# Editing a minibinder against peptidoglycan-recognition protein

The target, peptidoglycan-recognition protein: MFRLVLLLAAWPHLAHSACPTVISRSEWGARAPKSSQPLAQKPAPFVVVHHSDGSNCLSLQACKSRVKGIQNYHIDHNGWQDIGYNFLIGGDGNVYEGRGWGIWGAHVPRYNSKSIGICVIGNFQSTAPTQTQLDALKQLISCAQEGNYVQSDYRLIGHRQGSRTSCPGNQLFNEIGGWTHFDATARP

The starting binder, 63 residues long: EPPVTDEEKAQYLAKFEQFMENFASDVGLAGAGELTREDIRDLVNDFIAANGPKAAFLRRVYQ

Structure prediction before any mutation:
């Protein structure tokens, strides 16, 4: 009698777990973009990390409202065509769809056309992101690489490396500074 | 290209001039007057992507 060998060792690393669940634009109540433009470089050579510089959000409902507020600010105050980031990460651990994959962002001049911009919601100058936020950020970037949305040798940077800003805050910047793809040499 | 009023053109020009000054500062230049033609072209395209197709006239202003 032959016993079936379970393929349990092959299943723990299934690609299905490499990508986070993304809270879609329709789910968080996004306004339609006024216009959009595809990235000039695909797959993108850069990932740019931001913080929102406002208070964190710790529930699905609070984070949906925060993302809507960010979109409204970018459209109505900045005059931009849409929320500037490709994705956002709430303190609830969810990934929120901004402009999405392959779309030219509005977050760092000359990087917008060749990067995926990711905003971690919160102010991380003196406070570290939650471990849940850091895990979601790592998972989203891994998903980007595996899906060929960013180059296999993509360069990971913080906003401050492309502009005169404290963004993404010292604690988040110090954290990503230890990650394998971090590029300490990137400039404006 | 969408039609653009003279008032809208003035507003986009002022906003783009500030955008160039901010970039010049970021790269350590004395001001936007030190930007190369290629830099300005890249910034025009980036500005249009952020601010929409009504800003496209800037390509002709900064040819």
């Amino acid at each position: 009698m032959f016993r079936l060998v379970l393929l349990l060792a092959a299943w723990p690393h299934l690609a299905h777990s490499a990508c986070p669940t993304v809270i879609s634009r329709s789910e968080w109540g996004a306004r339609a973009p006024k216009s959009s433009q595809p990235l000039a470089q695909k797959p993108a050579p850069f990932v740019v990390v931001h913080h929102s510089d406002g208070s964190n959000c710790l529930s699905l409902q609070a984070c949906k409202s925060r993302v809507k507020g960010i979109q409204n600010y970018h459209i109505d105050h900045n005059g931009w065509q849409d929320i500037g980031y490709n994705f956002l990460i709430g303190g609830d651990g969810n990934v929120y769809e901004g402009r999405g994959w392959g779309i030219w962002g509005a977050h760092v001049p000359r990087y917008n056309s060749k990067s995926i911009g990711i905003c971690v919601i919160g102010n991380f100058q003196s406070t570290a992101p939650t471990q849940t936020q850091l895990d979601a950020l790592k998972q989203l970037i891994s998903c980007a690489q595996e899906g060929n949305y960013v180059q296999s040798d993509y360069r990971l940077i913080g906003h401050r490396q492309g502009s005169r800003t404290s963004c993404p805050g010292n604690q988040l910047f110090n954290e990503i500074g230890g990650w394998t793809h971090f590029d300490a040499t990137a400039r404006p | 290209e969408p039609p653009v009023t003279d008032e809208e053109k003035a507003q986009y020009l002022a906003k783009f001039e500030q955008f160039m000054e901010n970039f010049a500062s970021d790269v350590g230049l004395a001001g936007a007057g030190e930007l190369t033609r290629e830099d300005i072209r890249d910034l025009v395209n980036d500005f249009i992507a952020a601010n929409g197709p009504k800003a496209a006239f800037l390509r002709r202003v900064y040819q």

The site consists mostly of target loops. The binder's first helix touches target Asn78, Pro109, Arg110, Ser163, Arg164 and Pro188. Its second helix sets acidic side chains around target Arg110, then runs past target Trp104 toward Trp80 and Gln81.

Every structure and effect on binding here is computed rather than measured. Each round edits the best design so far, called the reference, and is compared with it.

## The Trp104 patch and the first helix

In round 1, N45Y with D46S makes predicted binding weaker. In the reference, binder Asn45 rests against target Trp104, while binder Asp46 hydrogen-bonds to target Trp104, Asn112 and the Arg110 backbone. The variant cannot be placed reliably. A short, neutral serine probably cannot sustain that network, though the tyrosine may share the blame.

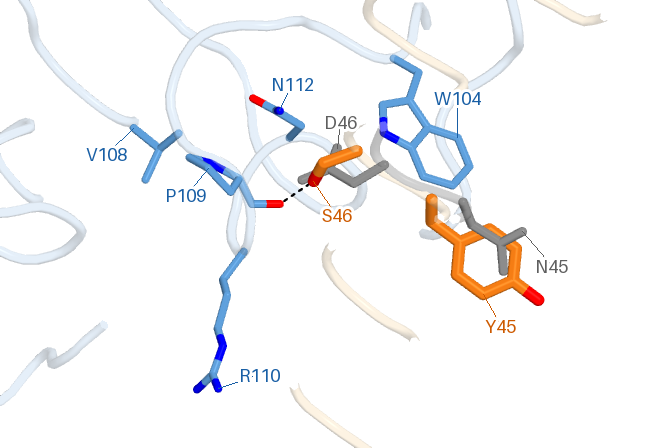
N45Y and D46S beside target Trp104, Arg110 and Asn112, with old side chains gray, new ones orange and target residues blue. The close-ups each come from a single predicted structure, whose polar contacts are dashed; some don't hold up in repeat predictions, and the text doesn't count them.

Assuming the binder acquires K15I and V27I in round 2, the complex is expected to be far less stable. Binder Lys15 donates a hydrogen bond to the backbone of target Asn78, and binder Val27 touches target Pro188. Isoleucine cannot make the lysine's bond and is bulkier than valine, but with no dependable model of the variant, the cause stays open.

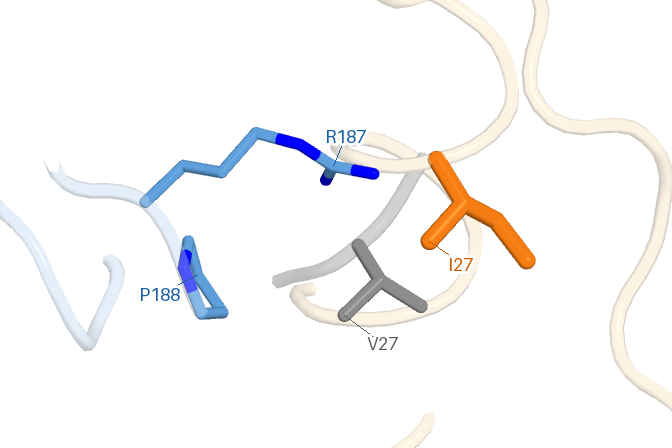
V27I beside target Arg187 and Pro188.

If the binder is edited by D26Y and D46W in round 3, it is predicted to bind far less strongly. Binder Asp26 lies against target Ser163 and Arg164, bonding to the latter's backbone. Both edits replace a small hydrogen-bonding acid with a large ring, plausibly a poor match for these polar contacts, and no clear binding geometry emerges.

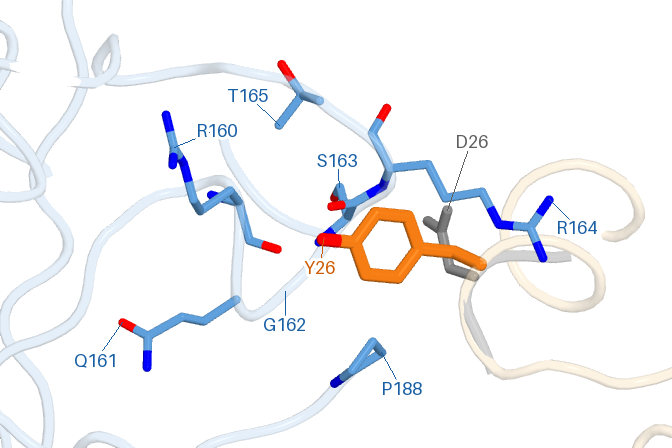
D26Y, laid onto the reference pose, near target Ser163, Arg164 and Pro188.

## Around Pro109, Arg110 and Pro188

In round 4, the F23Y variant seems, by prediction, to bind far more strongly than the reference. Binder Phe23 leans on target Arg110. Tyrosine keeps that contact, adds a hydrogen bond to the same arginine and reaches target Pro109. A ring with a polar tip appears to suit this spot, outweighing the loss of binder Asp26's bond to target Arg164. F23Y is carried forward.

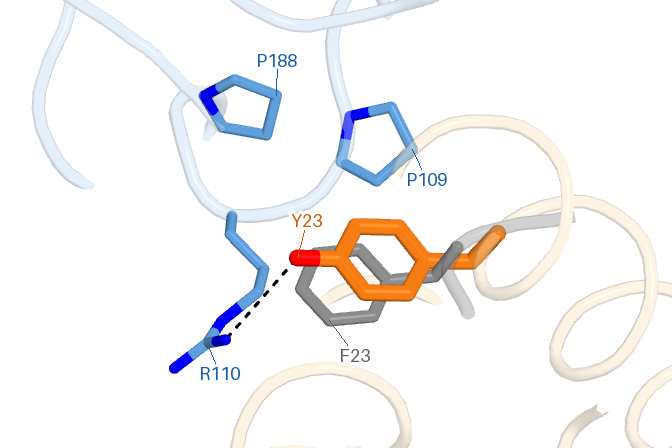
F23Y with target Pro109, Arg110 and Pro188.

With Y23T and A50L in round 5, the binder's modelled hold loosens sharply, and its position becomes uncertain. Threonine is probably too short to replace the ring against target Pro109 and Arg110. Binder Ala50 touches target Trp80 and pairs its backbone with that of target Gln81, but the leucine's own effect cannot be separated out.

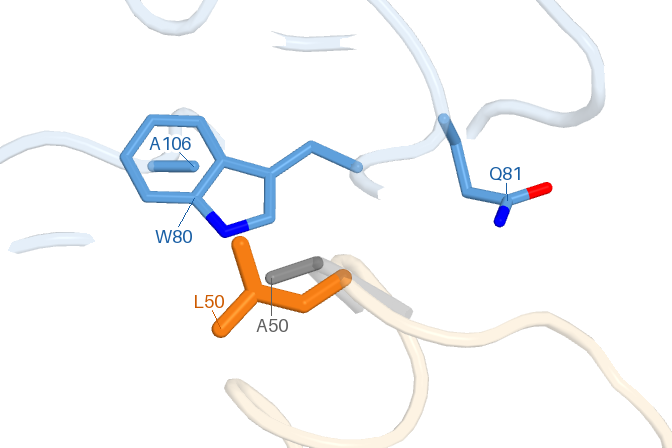
A50L near target Trp80, Gln81 and Ala106.

Round 6 computes V27S with P53T against the reference, and the outcome is strongly negative for binding. Serine offers less nonpolar surface to target Pro188 than valine does. Binder Pro53, in the third helix, only grazes target Ser35 and Gln81, so replacing it might act through the binder's shape. Neither idea can be checked without a trustworthy structure of the variant.

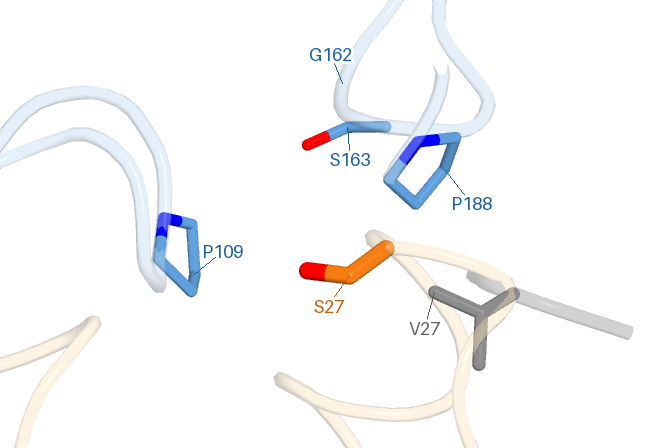
V27S, superimposed on the reference pose, near target Pro109, Ser163 and Pro188.

## The loop at Trp80 and Gln81

In round 7, K15R with A50E makes predicted binding much weaker. Binder Glu50 hydrogen-bonds with target Gln81, forms a salt bridge with target Arg99 and touches target Ala106. Binder Arg15, however, finds no steady partner in place of target Asn78, and target Arg110 loses both its hydrogen bond to binder Tyr23 and its packing with binder Leu43. The new salt bridge apparently cannot pay for losses elsewhere.

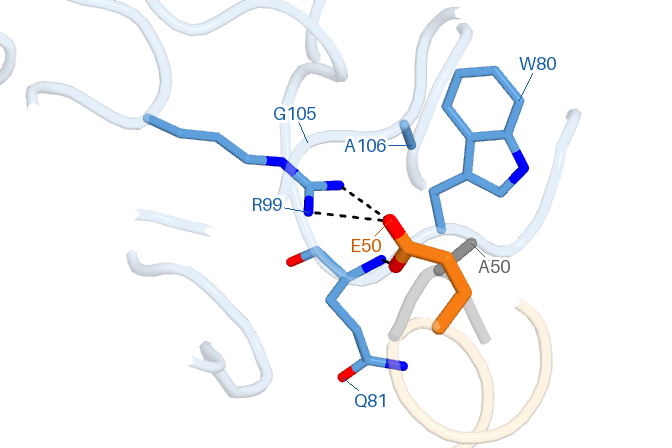
A50E among target Trp80, Gln81, Arg99 and Ala106.

Assuming the binder acquires A49V and N51F in round 8, the modelled complex is more stable. Binder Val49 keeps alanine's contact with target Trp104 and adds target Gln37. Binder Phe51 retains the backbone bond to target Gln81 while settling against target Gly79 and Trp80.

The added nonpolar packing probably outweighs what is lost: the hydrogen bonds from binder Lys15 and Tyr23, and binder Phe19's contact with target Pro109. Binder Asp26 also gains a backbone bond with target Arg164. Both edits enter the reference.

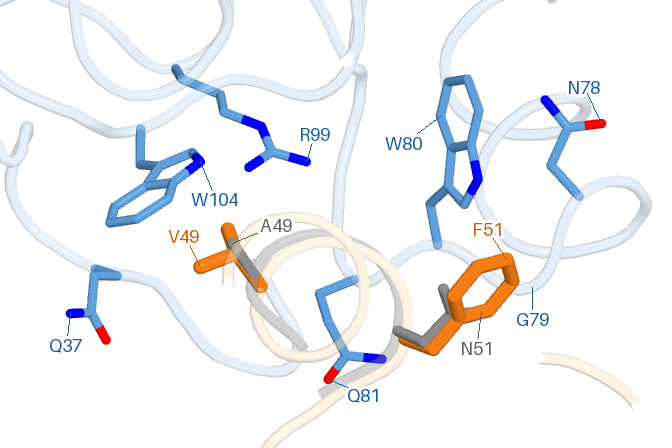
A49V and N51F with target Gln37, Gly79, Trp80, Gln81 and Trp104.

## Contacts along both helices

If the binder takes Y23R and F51N in round 9, it is expected to bind far less strongly. The edits remove the rings that cover target Pro109 and Arg110 on one side and Gly79 and Trp80 on the other. No convincing complex results. Binder Arg23 may also be repelled by the like charge of target Arg110.

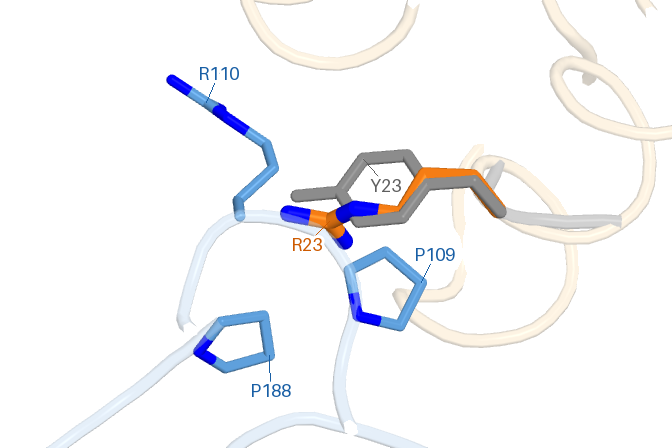
Y23R, laid onto the reference pose, beside target Pro109, Arg110 and Pro188.

In round 10, the variant with D26N and E38Q seems to bind far less strongly in the prediction. Binder Asp26 meets target Arg164 backbone to backbone, and binder Glu38 only brushes target Arg110, so these contacts explain little. The variant's placement is unresolved, but removing negative charge near these arginines may reduce longer-range attraction.

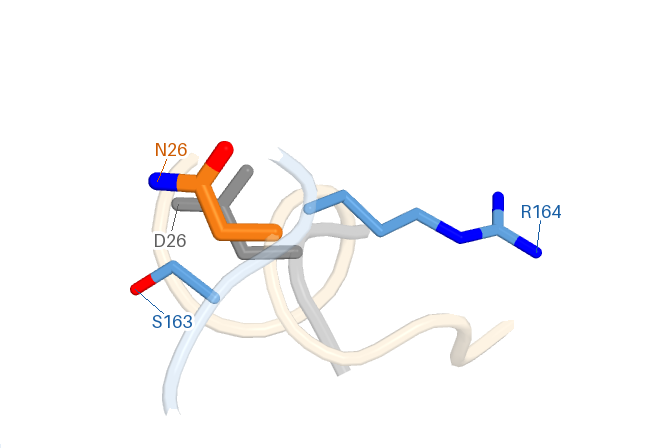
D26N next to target Ser163 and Arg164.

With D46E and F51A in round 11, the predicted grip loosens greatly, leaving no well-defined arrangement. Glutamate keeps the charge, but its extra length may misalign the bonds to target Trp104, Arg110 and Asn112. Alanine removes the ring lying on target Gly79 and Trp80. Either could account for the drop.

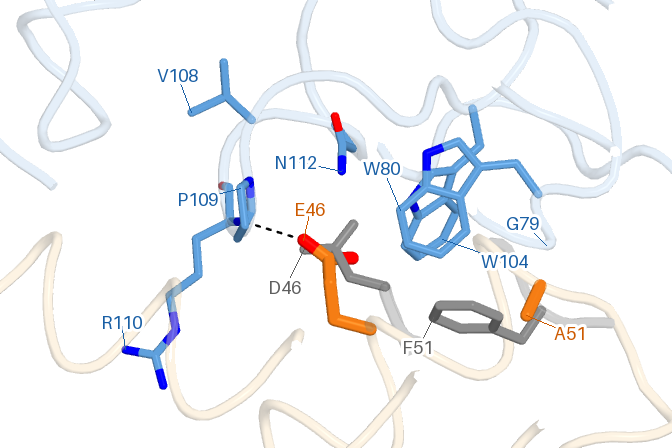
D46E and F51A with target Gly79, Trp80, Trp104, Arg110 and Asn112.

Round 12 computes A50W against the reference, and the outcome is about flat for binding. Binder Trp50 keeps the backbone pairing with target Gln81 and spreads over target Trp80 and Ala106 through Pro109. Binder Tyr23 regains its hydrogen bond, but binder Asp26 loses its bond to target Arg164 and binder Phe51 leaves target Gly79. Gains and losses appear to cancel, and alanine stays.

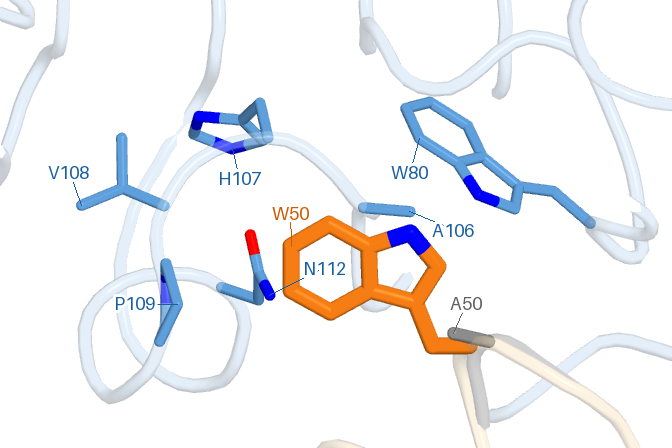
A50W beside target Trp80, Ala106, His107, Val108 and Pro109.

In round 13, D46V with P53Y makes predicted binding much weaker, and the binder cannot be positioned with confidence. Valine's side chain can make none of the aspartate's hydrogen bonds to target Trp104, Arg110 and Asn112. That looks a likelier cause than replacing the peripheral binder Pro53, though the pair leaves it unproven.

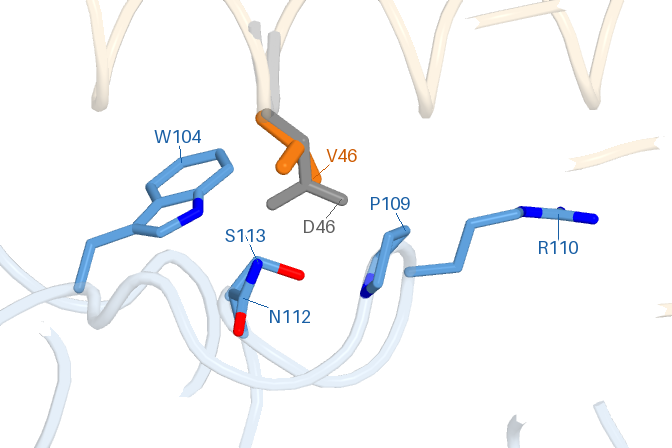
D46V, superimposed on the reference pose, near target Trp104, Arg110 and Asn112.

Assuming the binder acquires F51I in round 14, the complex is predicted to be far less stable. Binder Ile51 keeps the backbone bond to target Gln81 but loses the packing on target Gly79 and Trp80, and binder Phe19's renewed contact with target Pro109 does not compensate. This lone edit suggests that a flat ring fits the loop better than a branched nonpolar side chain.

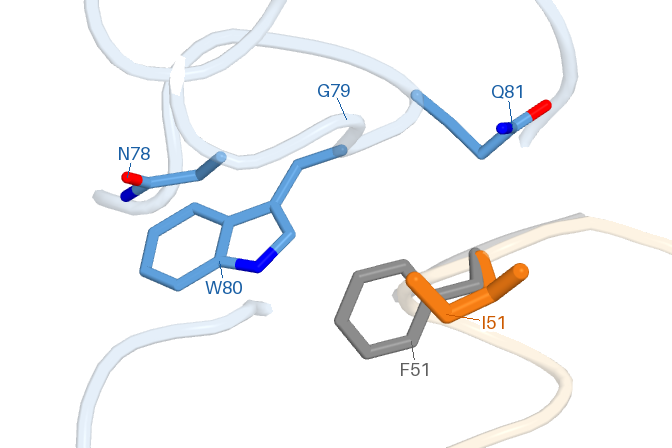
F51I along target Asn78, Gly79, Trp80 and Gln81.

## Arg110 and the flanking contacts

If the binder is edited by D39E and D42E in round 15, it is predicted to bind more strongly. Both positions lie against target Arg110 and form salt bridges with it, before and after, and binder Tyr23 recovers its hydrogen bond to that arginine. The longer acids may hold it in a more favorable geometry. The pair is carried forward.

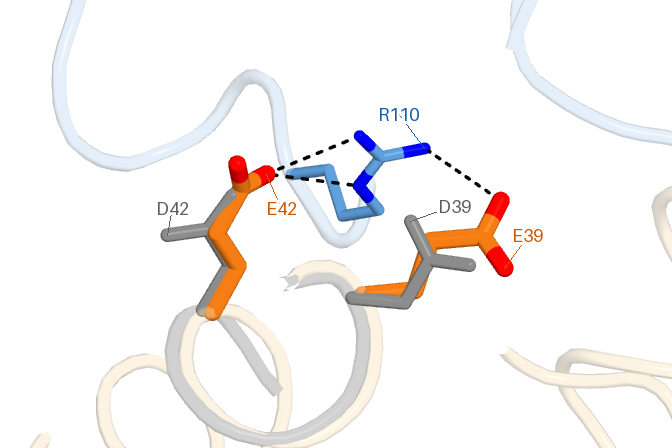
D39E and D42E with target Arg110.

In round 16, the variant with S25Q and N45L seems, as modelled, to bind far less strongly. Binder position 25 still only skims target Arg164, and binder Leu45 rests on target Trp104 as the asparagine does. The contacts do not explain this result.

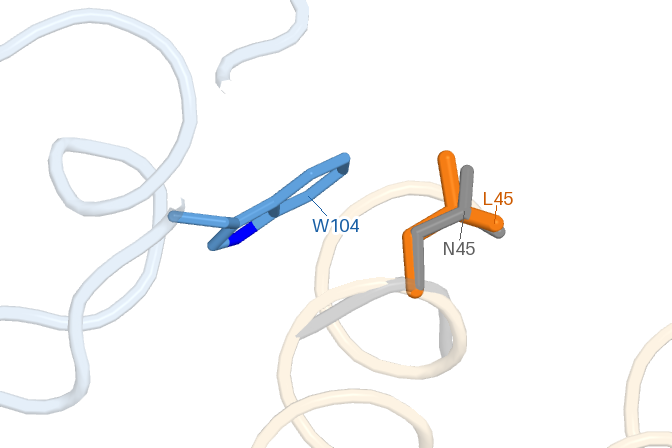
N45L beside target Trp104.

With V27I and E42N in round 17, the computed hold loosens markedly, and no reliable bound structure is found. Neutral asparagine cannot keep binder Glu42's salt bridge with target Arg110. Isoleucine may also fit poorly against target Pro188, but as in round 2, it is not tested alone.

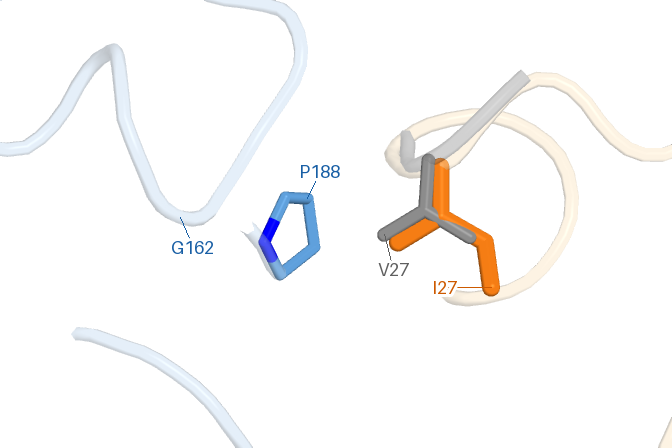
V27I near target Gly162 and Pro188.

## The whole interface

The best design comes from round 15 and carries F23Y, D39E, D42E, A49V and N51F. It is predicted to bind far more strongly than the start.

Its sequence: EPPVTDEEKAQYLAKFEQFMENYASDVGLAGAGELTREEIRELVNDFIVAFGPKAAFLRRVYQ

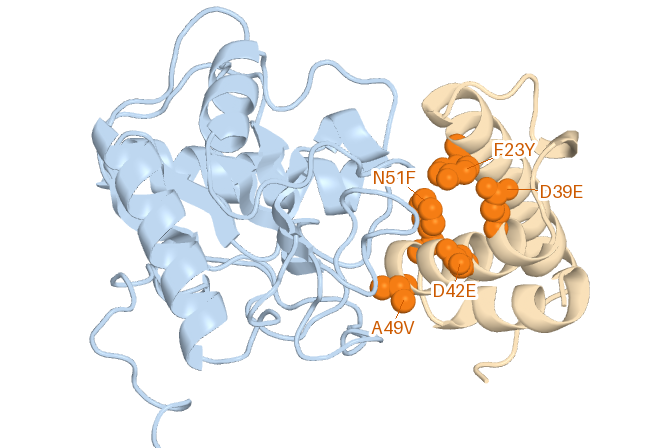
The final complex, with the target pale blue, the binder pale orange and side chains that differ from the start as orange spheres.

The predictions favor a binder that surrounds target Arg110, using tyrosine at position 23 for packing and a hydrogen bond, glutamates at 39 and 42 for salt bridges, and Leu43 alongside. They favor keeping binder Asp46, which links target Trp104, Arg110 and Asn112. Every variant replacing it fares worse, although each carries a second edit.

Toward target Trp80, they favor an aromatic ring at binder position 51, together with valine at 49. Binder position 50 bonds through its backbone, so alanine suffices and tryptophan brings no clear gain. On the evidence of paired edits, binder Asp26, Val27 and Asn45 are best retained.

The predictions argue against removing the binder's rings at 23 and 51, neutralizing its acids near the target's arginines, or adding contacts at the expense of those around target Arg110.